# Designing a minibinder against 7,8-dihydroneopterin aldolase

The target is 7,8-dihydroneopterin aldolase from Moraxellaceae.

Target sequence: MDKVLIEGLRVNAVIGVFDWERQIEQPILIDIVMLVDTRAAAVSDDLNDAVNYALASEQITELTQSLQPQLLETLADRLAEMLLNNYPTVESVQVRVKKPLAVKSAQAVGIEIIRERHALLARSGK

Starting binder sequence: GPPTPEDLAFEEIQLRMWQNNAAKLRELIKASGDAGLLREKLAETQQAIRDTKEIIRRIKAVLQ

Co-folded model of the target and the binder:
């Protein structure tokens, strides 16, 4: 299965459980891998047959900033859900979200999840 | 590769974020009876402001 990539997308957003974290923005690093068959787009050379990664990047940024999540887990789950909903040809989404400034001795801390289209339908109200 | 006007715009957005964060942290420190963690976060934010200003200076020098 082919991959459409968004790598190193930097989004300034509110994230965290502490009261002071709710008052400031932090940089969040987002990497996306979307599993999709790209053969139709390759034949047609038509954007309508491809995953529009520029639009997807805008949608990721907008959701991350509007959601203001407490947990990285919540953010990653909601991003994967949004991408699967918005891009019906994508079969699977890997989402990596990282906080580069959370632990001084680490380059970043974060999570990486995988969500599949089939599993999306099993989720209550999501 | 060499910096672009888009790289400059990105760094100016980061600087604005750091400056706003510092302002919020200073207000929280004024309101707090135990501000040790907040002062540490403010110091880190002030360093990020200095670092970002230096990056901007270097980009502007190249774009001249």
């Amino acid at each position: 299965m082919d991959k459409v990539l968004i790598e190193g997308l930097r989004v300034n957003a509110v994230i965290g459980v502490f009261d002071w974290e709710r008052q400031i923005e932090q940089p969040i690093l987002i990497d996306i891998v979307m599993l999709v068959d790209t053969r139709a787009a390759a034949v047609s050379d038509d954007l309508n047959d491809a995953v529009n990664y520029a639009l997807a990047s805008e949608q990721i940024t907008e959701l991350t900033q509007s959601l203001q999540p407490q947990l990285l887990e919540t953010l990653a789950d909601r991003l994967a859900e949004m991408l699967l909903n918005n891009y019906p040809t994508v079969e699977s989404v890997q989402v990596r979200v990282k906080k580069p400034l959370a632990v001084k001795s680490a380059q970043a801390v974060g999570i990486e999840i995988i969500r599949e289209r089939h599993a999306l339908l099993a989720r209550s109200g999501k | 590769g060499p910096p672009t006007p888009e790289d400059l715009a990105f760094e100016e957005i980061q600087l604005r974020m750091w400056q706003n964060n510092a302002a919020k942290l200073r207000e929280l420190i004024k309101a707090s009876g135990d501000a040790g963690l907040l002062r540490e976060k403010l110091a880190e934010t002030q360093q990020a402001i200095r670092d970002t200003k230096e990056i901007i200076r270097r980009i502007k020098a190249v774009l001249q």

All structures and binding outcomes described here are computed predictions, not measurements.

## From target W20 to the L101 loop

Binder L25, in the first helix, only grazes target W20 and I24. What does L25F do?

Prediction: L25F is expected to enhance affinity and is carried forward. F25 rests against both target residues, and binder K24 now meets I24 too. The larger ring probably fills hydrophobic space that leucine could hardly reach.

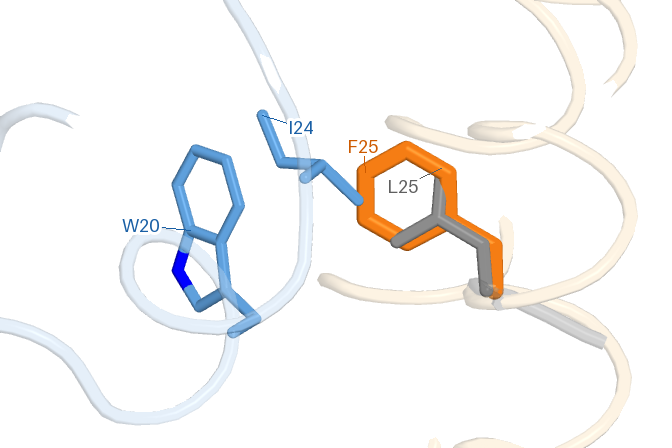
L25F beside target W20 and I24, with the old side chain in gray, the new one in orange and target residues in blue. The close-ups each come from a single predicted structure, whose polar contacts are dashed; the discussion ignores those that don't recur across predictions.

Binder M17 lies against target N12, E25 and Q26, while E44, in the second helix, forms a salt bridge with target K104. How does M17P/E44R fare?

Prediction: It falls far behind the best design so far, with no reliable bound arrangement. Proline may distort the helix, and arginine may repel K104, but this candidate cannot separate the effects.

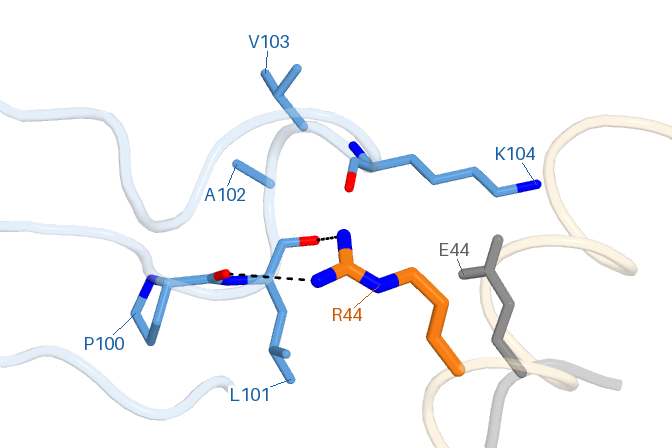
The E44R substitution near target residues P100 to K104.

Binder D7 has no lasting target contact, and W18 touches target P27 and L101. What follows from D7E/W18Y?

Prediction: Binding is expected to stay about the same, so neither substitution is kept. E7 remains out of contact, and Y18 retains L101 but loses P27. That contact with P27 may be dispensable.

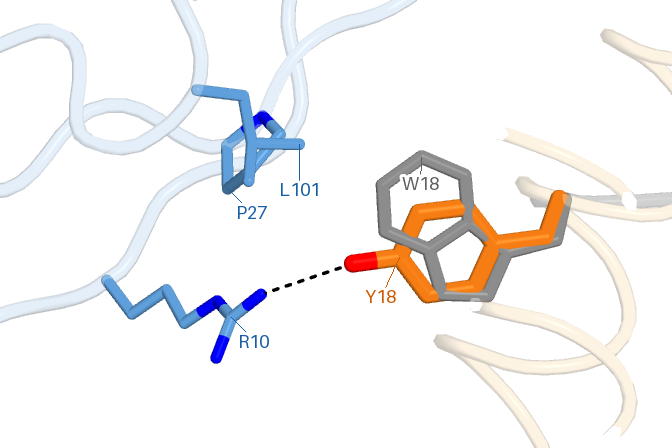
W18Y with target R10, P27 and L101.

Binder K41, in the second helix, leans on target W20. What if it changes along with W18, the partner of P27 and L101, in W18F/K41E?

Prediction: The pair is predicted to impair binding and is dropped. F18 touches only L101, and E41 still meets W20. Since tyrosine lost P27 without evident cost, suspicion falls on the charge reversal, though neither substitution is isolated.

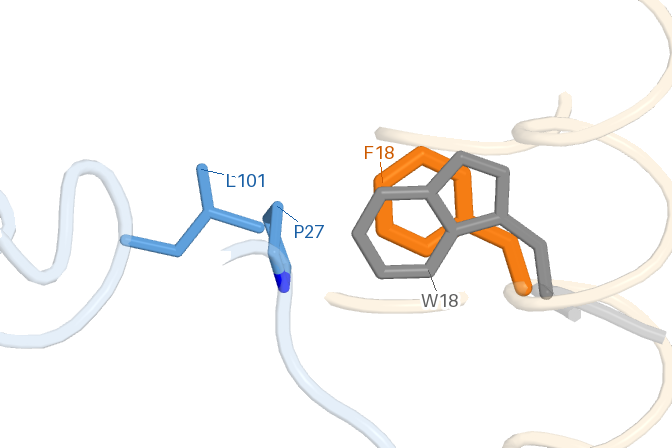
W18F with target P27 and L101.

## The target stretch from W20 to E25

Binder N21 touches target I24 and hydrogen-bonds to the backbone of E25, while binder L28 nestles against target W20 and Q23. What is the effect of N21H/L28Q?

Prediction: Expected affinity drops sharply, and the binder finds no convincing position on the target. Histidine may disrupt the hydrogen bond, and glutamine brings a polar group to a hydrophobic contact. Either could be responsible.

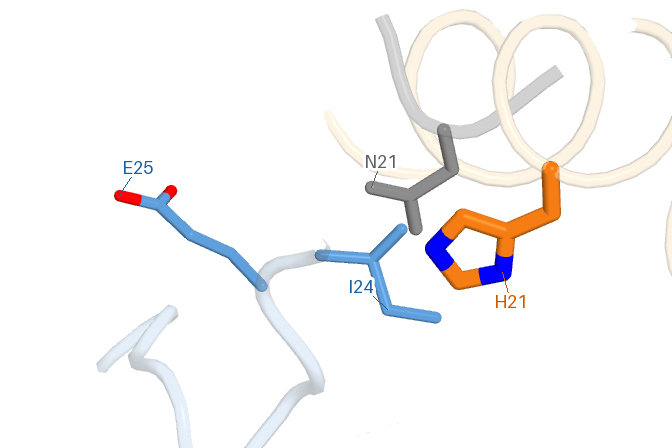
The N21H substitution near target I24 and E25.

Binder N20, in the first helix, makes no persistent contact with the target. Does N20R change the picture?

Prediction: The candidate comes out roughly level and is not kept. R20 forms a salt bridge with target E25, and another appears between binder E40 and target K104. Exposed charge pairs often add little, perhaps because water already solvates them well.

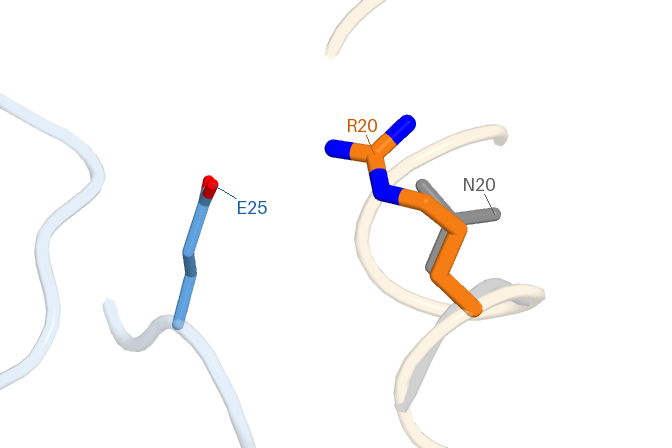
N20R beside target E25.

Binder K30, also in the first helix, has no regular partner on the target. What happens with K30A?

Prediction: Modelled binding is essentially unchanged, and K30 stays. Alanine makes no lasting contact either, consistent with a position outside the interface.

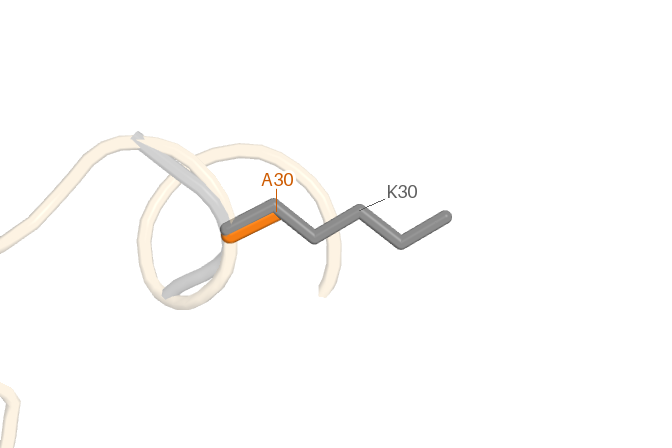
K30A, with no target residue close enough to be drawn.

Binder K41 lies along target W20. How does K41V compare?

Prediction: K41V is expected to reduce affinity greatly. Valine still touches W20, and binder K24 gains a contact with target Q23, so lost partners do not explain the result. Lysine's long chain and positive charge may suit the indole ring better, and branched valine is a poorer helix former.

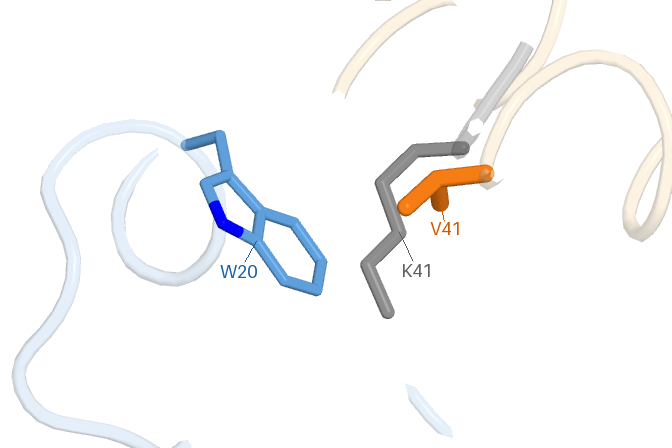
K41V beside target W20.

Binder L28 sits against target W20 and Q23. What does an aromatic ring do here, in L28F?

Prediction: This candidate comes out far behind. F28 keeps both partners and reaches target D19, but the salt bridge from binder E44 to target K104 disappears. The rigid ring may shift the whole binder.

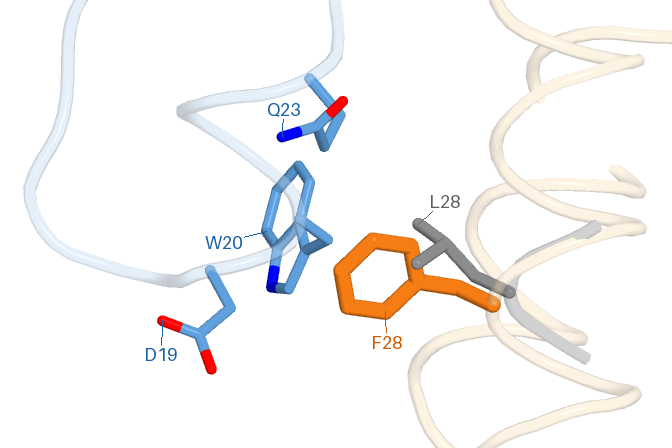
L28F among target D19, W20 and Q23.

## The strand bearing target R10 and N12

In the first helix, binder F10 rests on target R10, and Q14 hydrogen-bonds to target N12. What comes of F10Y/Q14F?

Prediction: Together they are predicted to impair binding severely. F14 presses against R10 and N12 without the hydrogen bond, and Y10 has no stable contact. The new ring at 14 may crowd its neighbor away, though this pair alone cannot show that.

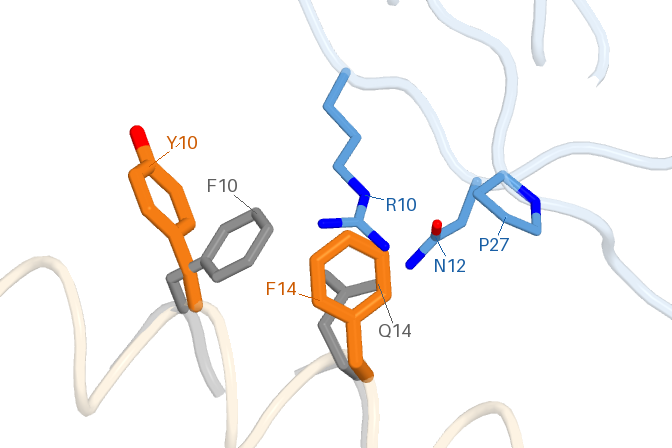
F10Y/Q14F with target R10, N12 and P27.

Binder M17 spans target N12, E25 and Q26. How does the similarly hydrophobic M17L perform?

Prediction: M17L reduces expected affinity. Leucine keeps N12 and E25 but misses Q26, suggesting that methionine's longer, unbranched chain follows this surface better.

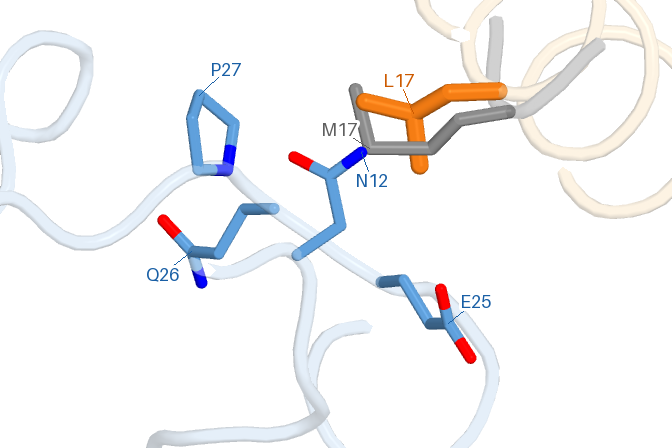
M17L with target N12, E25, Q26 and P27.

## The loop bearing target L101 and K104

Binder E44 pairs with the positive charge of target K104. What does E44R do by itself?

Prediction: It comes out behind the best design so far. R44 hydrogen-bonds to the backbone of target L101, which apparently does not make up for placing a long, positive side chain near K104.

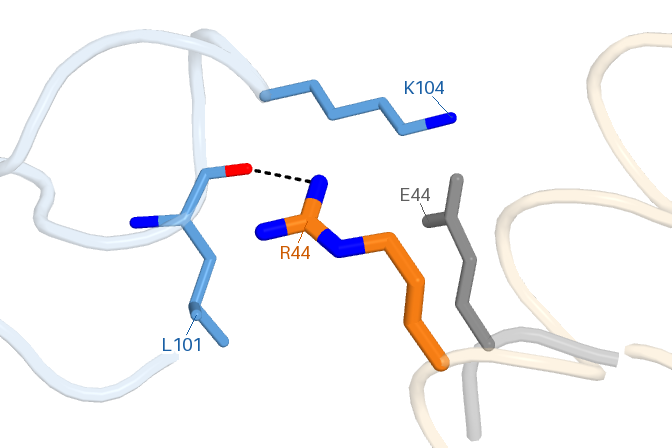
E44R near target L101 and K104.

What if the same salt-bridging glutamate becomes a large, uncharged residue, in E44W?

Prediction: E44W is predicted to impair binding. Tryptophan settles against target L101 and has no bridge to K104. Both replacements are bulkier than glutamate and lack its negative charge, so size, charge or both may matter.

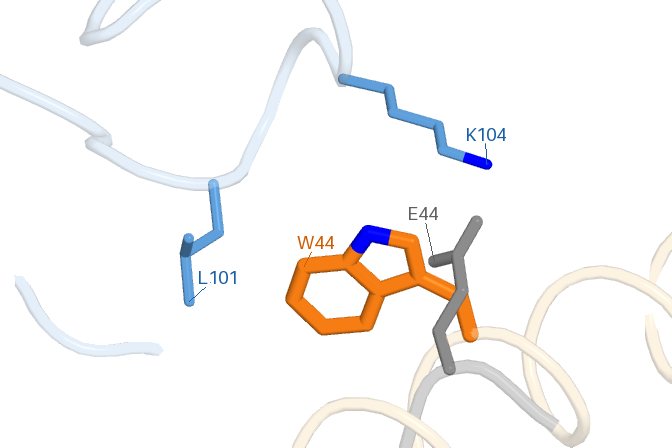
E44W near target L101 and K104.

## The surface around target R10 and P27

Binder F10 contacts target R10, and W18 contacts target P27 and L101. Where does F10W/W18L land?

Prediction: It lands about even and is not carried forward. W10 covers R10 and N12, while L18 has no lasting contact. A gain at one position may offset a loss at the other, or both may matter little.

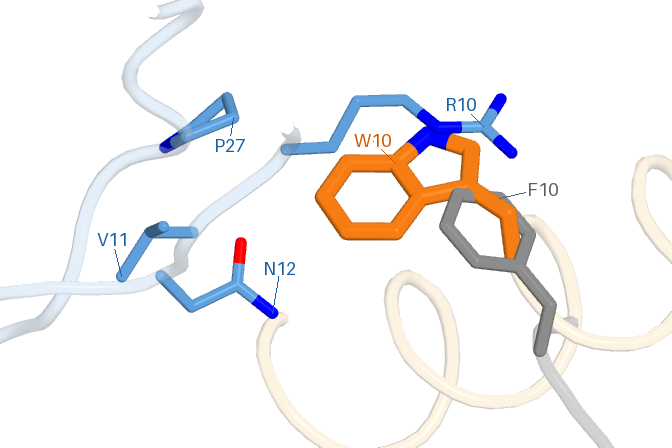
The F10W substitution with target R10, V11, N12 and P27.

Binder F10 lies against target R10. What does F10Y do with Q14 left in place?

Prediction: F10Y is predicted to improve binding and joins L25F in the best design so far. Y10 has the same partner, so the contacts offer no clear explanation, although a more polar ring may suit arginine. The result points to Q14F, alone or in combination, as the trouble in F10Y/Q14F.

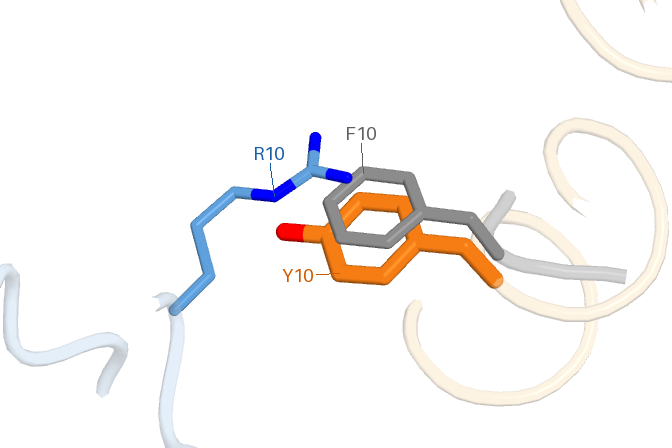
F10Y beside target R10.

Binder Y10 now rests on target R10, and Q14 still hydrogen-bonds to target N12. How does Y10K/Q14M fare?

Prediction: The pair is expected to reduce affinity and is set aside. K10 only brushes R10, and M14 trades the hydrogen bond for contact with target R10 and P27. Charge repulsion and the missing bond are both plausible causes.

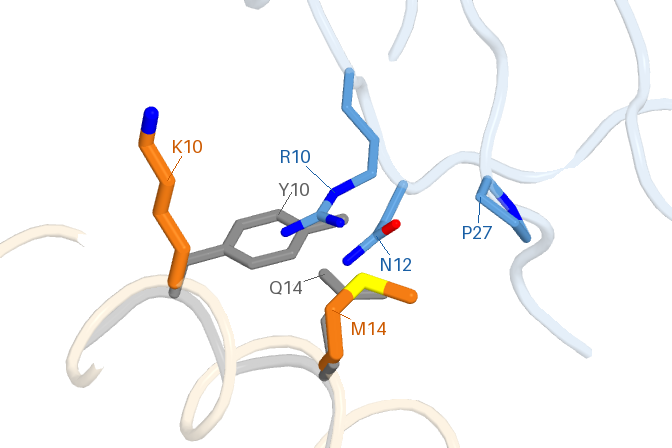
Y10K/Q14M with target R10, N12 and P27.

## Around target I24, E25 and K104

Binder N21 meets target I24 and hydrogen-bonds to the E25 backbone. What is the effect of N21H alone?

Prediction: Modelled binding is much poorer, with no dependable placement of the binder, so N21H is damaging even without L28Q. A backbone hydrogen bond demands precise geometry, which the larger ring probably cannot provide.

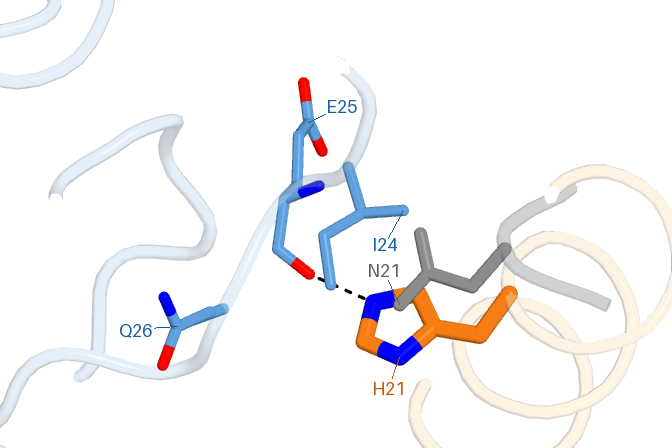
N21H near target I24, E25 and Q26.

Binder N20 lacks a regular partner, while L28 touches target W20 and Q23. What does N20R/L28M do?

Prediction: The candidate comes out ahead, and both substitutions are kept. R20 forms a salt bridge with target E25, and M28 retains W20 and Q23. Flexible methionine may fit where phenylalanine did not. N20R made little difference earlier, which hints at L28M or the combination, but L28M is not tested alone.

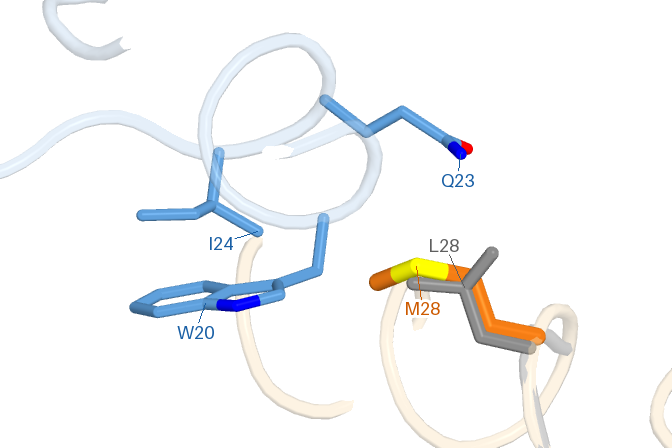
The L28M substitution with target W20, Q23 and I24.

Binder E40, in the second helix, has no steady partner in the best design so far. What follows from E40Q?

Prediction: Expected affinity hardly moves, and E40 stays. Q40 makes no lasting contact, while binder E44 loses its contact and salt bridge with target K104. That bridge may therefore matter less than the E44 substitutions suggest.

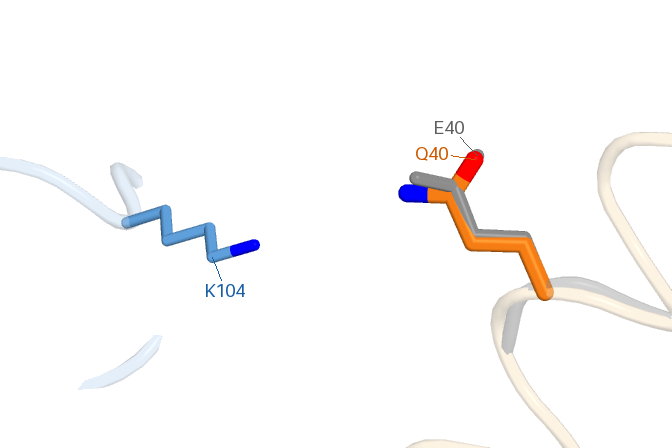
E40Q near target K104.

## What this target wants from a binder

The best design overall carries F10Y/N20R/L25F/L28M. It comes out far ahead of the start in the prediction, with a confidently modelled interface.

Final binder sequence: GPPTPEDLAYEEIQLRMWQRNAAKFREMIKASGDAGLLREKLAETQQAIRDTKEIIRRIKAVLQ

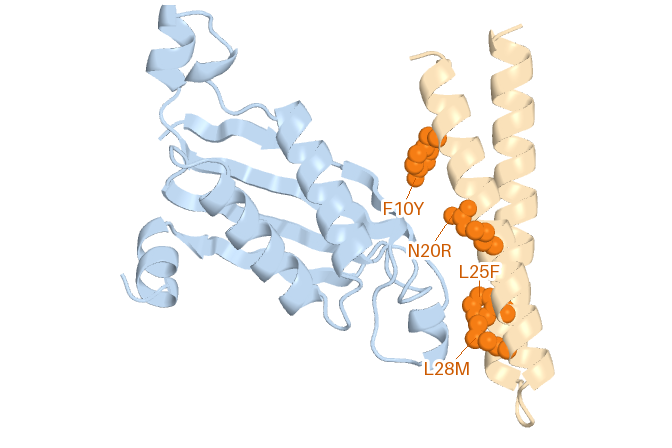
The final complex, with the target in pale blue, the binder in pale orange and side chains that differ from the start as orange spheres.

The predictions favor surrounding target W20 and I24 with well-fitted nonpolar surface: an aromatic ring at binder position 25 and a flexible hydrophobic chain at 28, supported by L38 and the long side chains of K24 and K41. They also favor binder N21 for its hydrogen bond to the target E25 backbone, Q14 for its bond to target N12, M17 for its reach, and Y10 against target R10.

Binder position 18 appears more tolerant, and position 30 seems to matter little. Salt bridges look secondary, although the best design pairs binder R20 with target E25, and glutamate is preferred at 44, opposite target K104.

The predictions argue against histidine at binder position 21, phenylalanine at 28, valine at 41, leucine at 17, and arginine or tryptophan at 44. On the less direct evidence of paired substitutions, they also discourage proline within the first helix and hydrophobic replacements for Q14.